Designing a Nanobody Against ApaG

The starting design is a 121-residue nanobody that sits mainly against the beta strands of its target, protein ApaG from Bdellovibrio bacteriovorus.

Target: MQKTSIPDFQITAKVVYVPSESRPDEGYHFFAYKITITNTGSTPAQLMSRHWVITDALGKKEEVRGPGVVGLQPKIQPGQTFEYDSACPLTTSTGSMVGRYFFVGESGESFSVEVPEFYLIAPLALH

Starting nanobody: EVQLLESGGGLVQPGGSLRLSCAASGFTLLSTMMSWVRQAPGKGPEWVSGIYNIRGTPYYADSVKGRFTISRDNSKNTLYLQMNSLRAEDTAVYYCARGRLYAGSLTLDYRGQGTLVTVSS

Structure prediction before any mutation:
Amino acid sequence: MQKTSIPDFQITAKVVYVPSESRPDEGYHFFAYKITITNTGSTPAQLMSRHWVITDALGKKEEVRGPGVVGLQPKIQPGQTFEYDSACPLTTSTGSMVGRYFFVGESGESFSVEVPEFYLIAPLALH
Amino acid sequence: EVQLLESGGGLVQPGGSLRLSCAASGFTLLSTMMSWVRQAPGKGPEWVSGIYNIRGTPYYADSVKGRFTISRDNSKNTLYLQMNSLRAEDTAVYYCARGRLYAGSLTLDYRGQGTLVTVSS
């Protein structure tokens, strides 16, 4: 008896503005972030590539595509969590990221998981 | 101005240990991700381990996980790689490398001249 597995992943992002790495007077705002990826499904999958759309406060969009994350293409087992840190400097004090991770499942099938938009906000921009 | 100087390589028997150091100058470690990359004879470069300096989070390739430990000493601007349970396949020239992180990309912009690790009986 053969059953198809349904890939299911939970992804969260936590953002920190880093004043010591920022130069607001020069239009350089440094945001660090942590992505947490949990396989809540029943089969393993390997993260192969990523796509980010980065939007600044002026509405300028930048797209980043690349293999893996931080040099890694982790195979994430059911119930396993993978985390990584990265950065997104902006020329405005606020902006956002929205993205997608592309996986290959155990049977070789390709699928993708959306990362809901999350915001990059410097503390002074909250006035 | 940016300089990275690796040291601590040598000849060691299988199962042995070595500690590599990378002295950095011309920049601070806080805003970068520092990595160890190795290149075995006749092979392409292989990323081994990295540490995200702002949060101190270490990352490891599967081939070294559990055996190698990356660390840093910010007061000395120095990166370390503690290598335990060494195997013959760990024989390589080890480079420390500086990188920038951007939206999940890691771009290595400087590396040192390397230090040779030979694991042989």
């Amino acid at each position: 008896m053969q059953k198809t597995s349904i890939p299911d992943f939970q992804i969260t992002a936590k953002v920190v503005y880093v004043p010591s790495e920022s130069r607001p007077d020069e239009g350089y705002h440094f945001f660090a972030y942590k992505i947490t990826i949990t396989n809540t499904g029943s089969t393993p999958a390997q993260l192969m590539s990523r796509h980010w759309v980065i939007t600044d406060a002026l509405g300028k969009k930048e797209e980043v595509r690349g293999p893996g994350v931080v040099g890694l293409q982790p195979k994430i087992q059911p119930g396993q969590t993978f985390e990584y840190d990265s950065a997104c400097p902006l020329t405005t004090s606020t902006g956002s990221m929205v993205g997608r991770y592309f996986f290959v499942g155990e049977s070789g099938e390709s699928f993708s998981v959306e990362v809901p938009e999350f915001y990059l906000i410097a503390p002074l921009a909250l006035h | 101005e940016v300089q990275l100087l690796e040291s601590g390589g040598g000849l060691v028997q299988p199962g042995g240990s070595l500690r590599l150091s990378c002295a950095a100058s011309g920049f601070t470690l806080l805003s970068t991700m520092m990595s160890w990359v190795r290149q075995a004879p006749g092979k392409g470069p292989e990323w081994v381990s990295g540490i995200y300096n702002i949060r101190g989070t270490p990352y490891y390739a599967d081939s070294v996980k559990g055996r190698f430990t990356i660390s840093r000493d910010n007061s000395k601007n120095t990166l370390y790689l503690q290598m335990n349970s060494l195997r013959a396949e760990d024989t390589a020239v080890y480079y420390c490398a500086r990188g920038r992180l951007y939206a999940g990309s890691l771009t290595l912009d400087y590396r040192g001249q390397g230090t040779l690790v030979t694991v042989s009986s």

All structures and outcomes here come from computation, not experiment. Numbering is sequential along each chain, with no antibody scheme.

In the nanobody's CDR3, Tyr102 lies against target Ile54, Val64 and Pro89, while Ala103 and Gly104 pair backbone to backbone with target Ala87 and Val70. CDR2 gathers around target Asp85, and Ser31 of CDR1 hydrogen-bonds to target Glu21. Each trial makes replacements in the parent, the best nanobody so far.

1. Does S31Y give better predicted affinity than the parent has? Result: No, poorer. Binder Ser31 hydrogen-bonds to target Glu21, whereas tyrosine rests against Glu21 and Val18 without that bond. Binder Arg55 also loses its salt bridge to target Asp85, suggesting that the bulky ring shifts the fit.

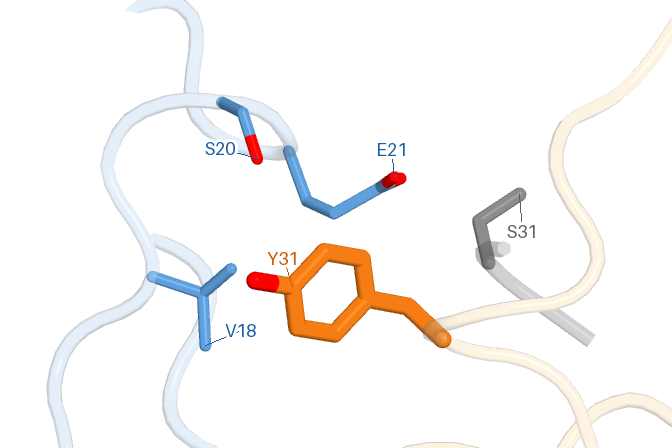
S31Y is shown with the old side chain gray, the new one orange, and target Val18, Ser20 and Glu21 blue. Here and below, any dashes link polar atoms that lie close in one sampled model; some don't hold up in repeat predictions, and the text doesn't count them.

2. If L29F+L30I+Y52F were built, would we expect it to outbind the parent? Result: Probably not; they would be about even, so the parent stays. Binder position 29 makes no steady contact either way. Ile30 settles against target Val18 and Glu21, and Phe52 adds target Ala32, but binder Tyr102 loses some packing, perhaps cancelling the gains.

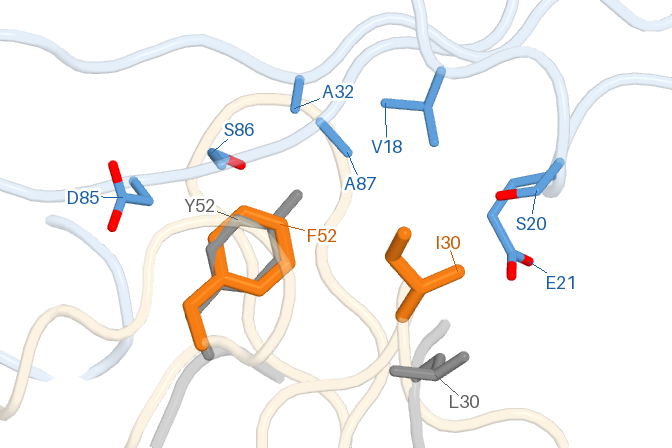
Y52F and L30I appear with target Val18, Glu21, Ala32 and Asp85.

3. So if we introduce S31Y+A103L+G104T, does predicted binding go down? Result: Yes, sharply. In the parent, binder Ala103 and Gly104 hold their backbone close against the target. Larger side chains may prevent that approach, but the variant cannot be placed reliably, and it includes the already unfavorable S31Y.

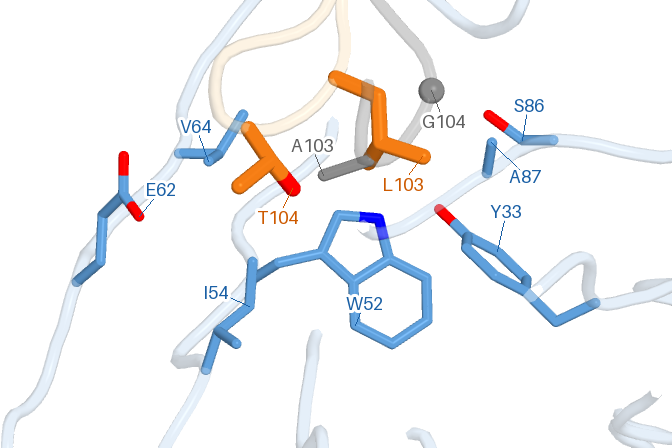
A103L and G104T appear with target Tyr33, Trp52, Val64 and Ala87.

4. Would Y52K+Y59D+G104S strengthen the modelled grip? Result: No, it weakens it greatly, leaving no trustworthy arrangement. The binder gives up tyrosines that contact target Asp85, puts a like charge in place of one, and adds a side chain at Gly104. Any of these could be responsible.

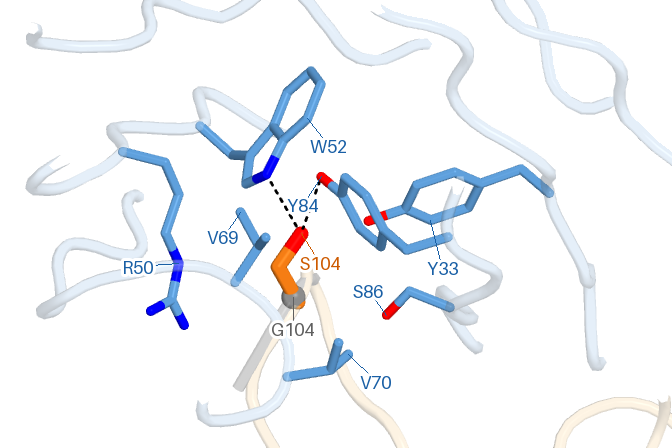
G104S is shown among target Tyr33, Arg50, Trp52, Val70 and Ser86.

5. After I54W+T57K+G104W, is binding expected to fall? Result: Yes, a long way. The parent's Ile54 touches target Phe30, and its Thr57 hydrogen-bonds to target Asp85; the variant has no dependable placement. Replacing binder Gly104 is common to trials 3, 4 and 5, which suggests little room there, although none isolates it.

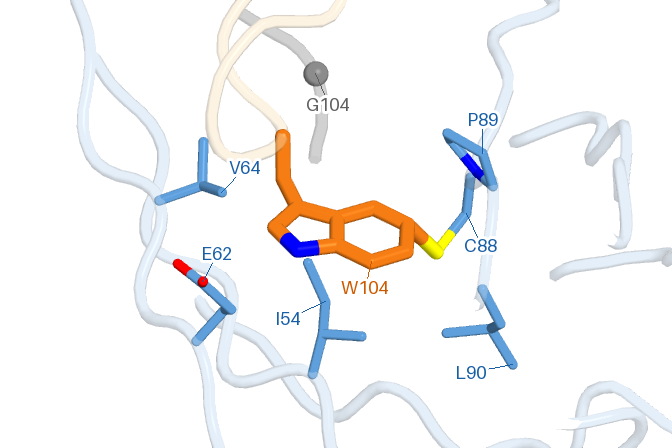
G104W is shown near target Ile54, Glu62, Val64 and Pro89, with the old binder laid onto the new pose.

6. Is L106V a predicted upgrade? Result: No, a downgrade. Binder Leu106 has no steady contact, and valine reaches target Val70. However, binder Tyr52 trades target Asp85 for Val70, and Arg55 loses its salt bridge. The new contact seems to come at CDR2's expense.

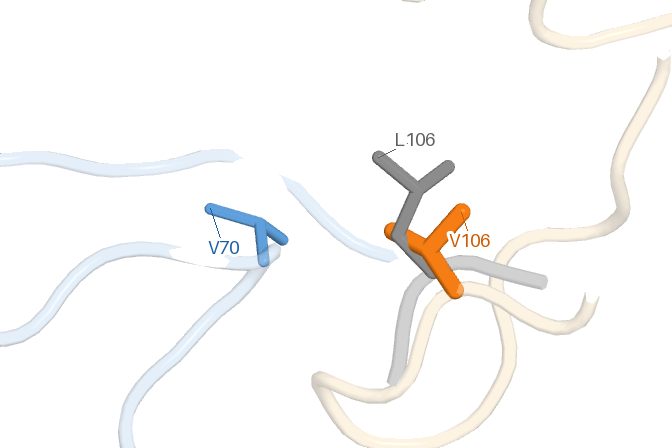
L106V is shown beside target Val70.

7. Does M33F+Y52F+R55F improve on the parent's predicted affinity? Result: Yes, and it becomes the parent. Binder Phe33 reaches target Val70, where methionine had no steady contact, and Phe52 adds target Ala32. Phe55 gives up arginine's salt bridge to target Asp85, but escapes the like charge of Lys34 and covers target Val16, Ala32 and Tyr33. This partly nonpolar patch plausibly prefers a ring, though the replacements share the credit.

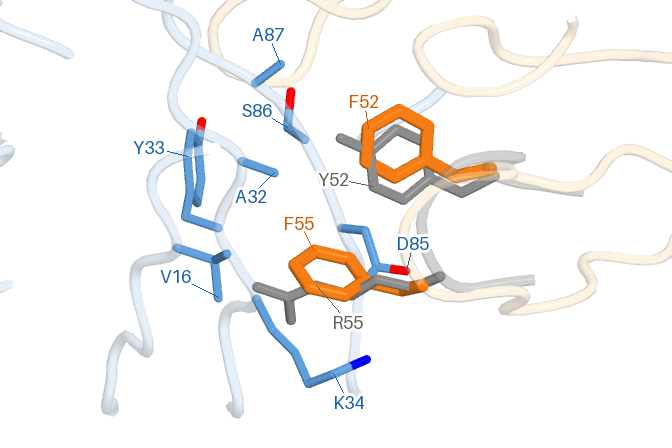
R55F and Y52F appear with target Val16, Ala32, Lys34 and Asp85.

8. Would F52S+F55G+S105Q, once built, be expected to outbind the parent? Result: Probably not; it would fall short. Binder Ser52 only grazes target Asp85, Gly55 loses the ring's contacts, and Gln105 lacks serine's hydrogen bond to target Arg50. Stripping away aromatic surface likely explains part of the decline.

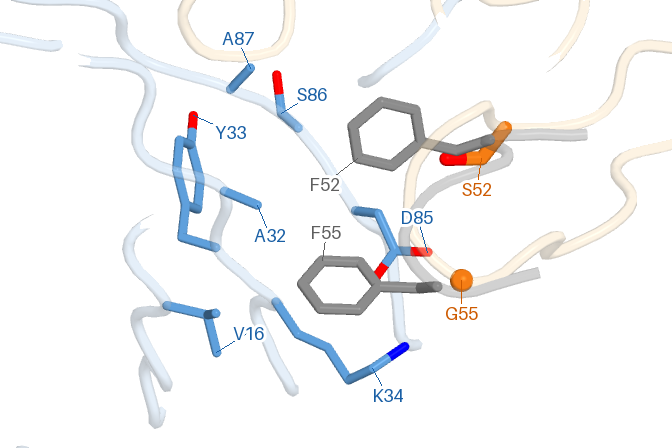
F55G and F52S appear with target Val16, Ala32, Tyr33 and Asp85.

9. If we introduce T57R, does computed binding drop? Result: No, it rises, and the replacement is kept. Binder Thr57 hydrogen-bonds to target Lys34 and Asp85; the longer, positive arginine forms salt bridges with target Glu83 and Asp85. Their attraction apparently outweighs the repulsion from nearby Lys34.

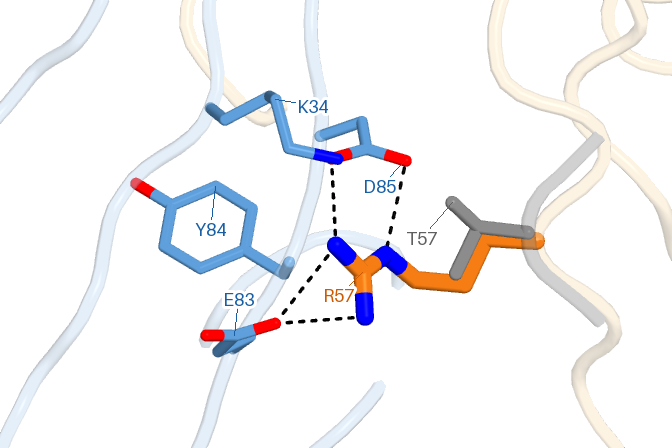
T57R is shown with target Lys34, Glu83, Tyr84 and Asp85.

10. Would L29S+F52S+R57T tighten the predicted grip? Result: No, it loosens it. Binder Ser29 merely brushes target Glu21, Ser52 swaps ring packing for a hydrogen bond to target Asp85, and Thr57 surrenders the salt bridges. Undoing trial 9 probably accounts for some of the loss.

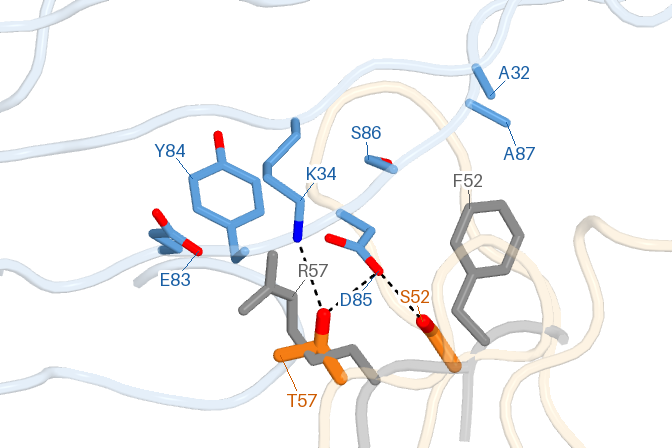
R57T and F52S appear with target Ala32, Lys34, Glu83 and Asp85.

11. After F55R, does modelled binding go down? Result: Probably, though the call is uncertain; the parent stays. Binder Arg55 regains its salt bridge to target Asp85, but leaves target Val16 and Ala32 and again sits near positive Lys34. This tentatively supports a contribution from Phe55 in trial 7.

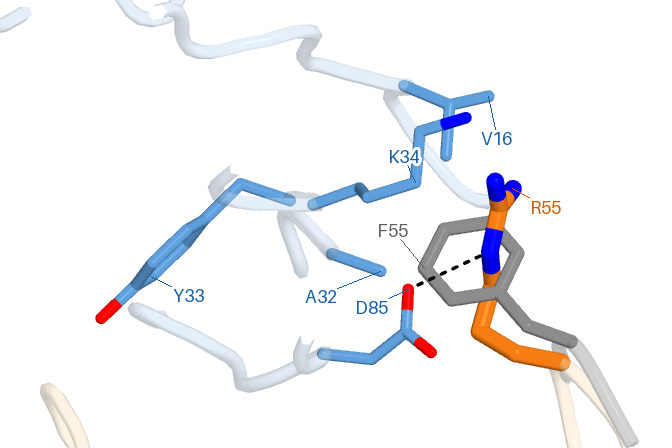
F55R is shown with target Val16, Ala32, Lys34 and Asp85.

12. Is L29S+F52Y+A103G a predicted upgrade? Result: No, more of a sidegrade, and it is set aside. Binder Ser29 gains a hydrogen bond to target Glu21, while Tyr52 loses target Ala32. Gly103 keeps backbone bonds to target Arg50 and Ala87 but lacks alanine's packing against Trp52 and Val64. Gains and losses appear to balance.

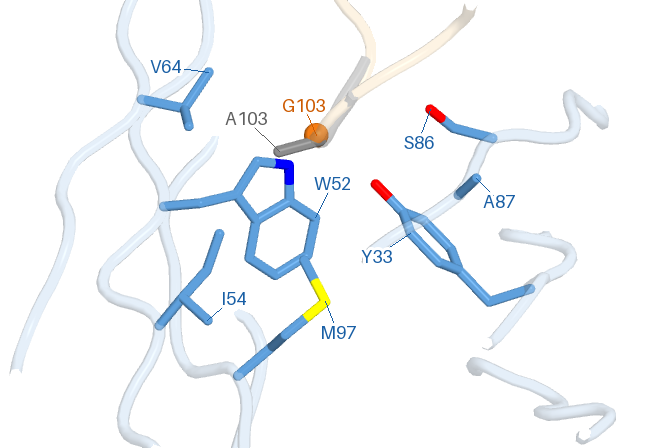
A103G is shown with target Trp52, Val64, Ser86 and Ala87.

13. Does L29S+S31A+F52Y give better predicted affinity than the parent has? Result: Yes, slightly, and it becomes the parent. Binder Ala31 loses serine's hydrogen bond to target Glu21 but still touches Glu21 and Phe30. The binder's Ser29 and Leu30 backbone now bond to that glutamate, while Tyr52 keeps only target Asp85. The rearranged CDR1 bonding may help, but no replacement is isolated.

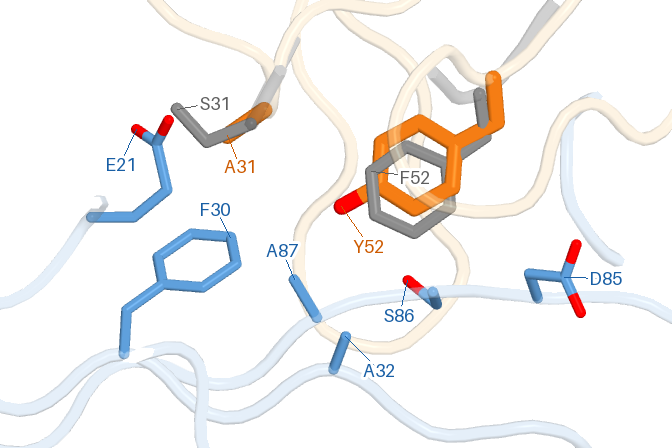
F52Y and S31A appear with target Glu21, Phe30, Ala32 and Asp85.

14. If A103G were built, would we expect it to outbind the parent? Result: Probably not; they would be about even, so alanine stays. Binder Gly103 loses contact with target Val64, yet retains backbone bonds to target Arg50, Ser86 and Ala87 and adds Trp52. The backbone seems to matter more here than the methyl group.

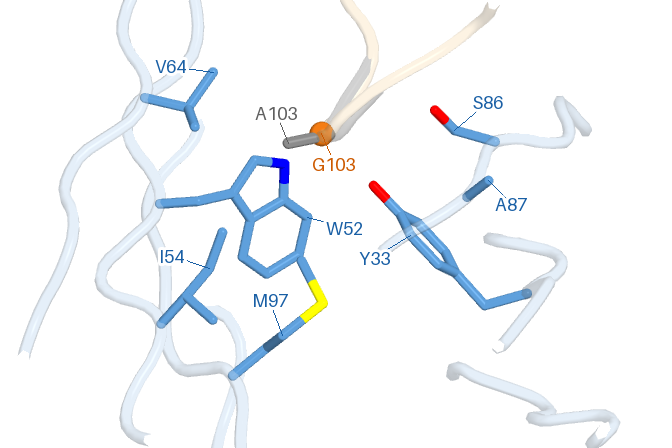
A103G appears among target Tyr33, Trp52, Val64 and Ala87.

15. So with Y52S+Y102R+S105Q, does predicted binding go down? Result: Yes, it drops. Binder Arg102 forms a salt bridge with target Glu62 and still touches Pro89, but loses tyrosine's contacts with target Ile54, Val64 and Cys88. Ser52 trades packing for a hydrogen bond to target Asp85, and Gln105 keeps the bond to target Arg50. The polar gains apparently cannot repay the lost rings.

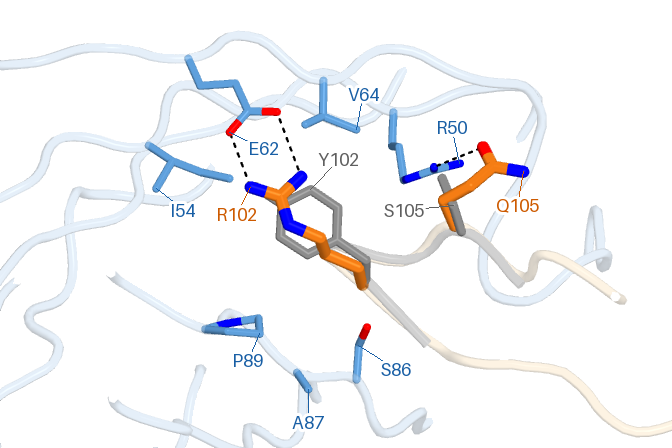
Y102R and S105Q appear with target Arg50, Glu62, Val64 and Pro89.

The best design comes from trial 13 and is predicted to bind far better than the start, with a confidently modelled interface. It carries L29S+S31A+M33F+R55F+T57R, position 52 having returned to tyrosine.

Final nanobody: EVQLLESGGGLVQPGGSLRLSCAASGFTSLATFMSWVRQAPGKGPEWVSGIYNIFGRPYYADSVKGRFTISRDNSKNTLYLQMNSLRAEDTAVYYCARGRLYAGSLTLDYRGQGTLVTVSS

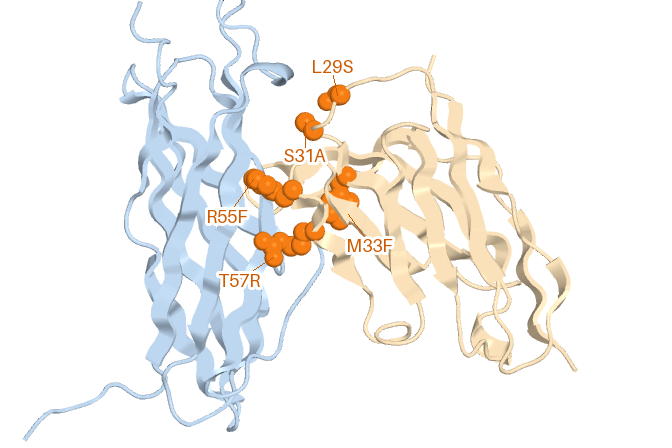
The final complex shows the target in pale blue and the binder in pale orange, with side chains that differ from the start as orange spheres.

What, then, does ApaG want from a binder? In CDR3, the predictions favor a tyrosine at 102 across the target's Ile54, Val64 and Pro89 patch, followed by small residues whose backbone can bond to the target: alanine or glycine at 103, and glycine at 104. In CDR2, they favor phenylalanine or tyrosine at 52, probably phenylalanine at 55 over target Val16 and Ala32, and arginine at 57 beside target Glu83 and Asp85, with Tyr59 retained. In CDR1, they favor a small residue at 31 and hydrogen bonding to target Glu21, while Phe33 against target Val70 may help.

They disfavor tyrosine at binder position 31 and valine at 106. On the evidence of combined replacements only, they also argue against enlarging 103 or 104, placing glutamine at 105, or exchanging the rings at 52 and 102 for serine or charged side chains.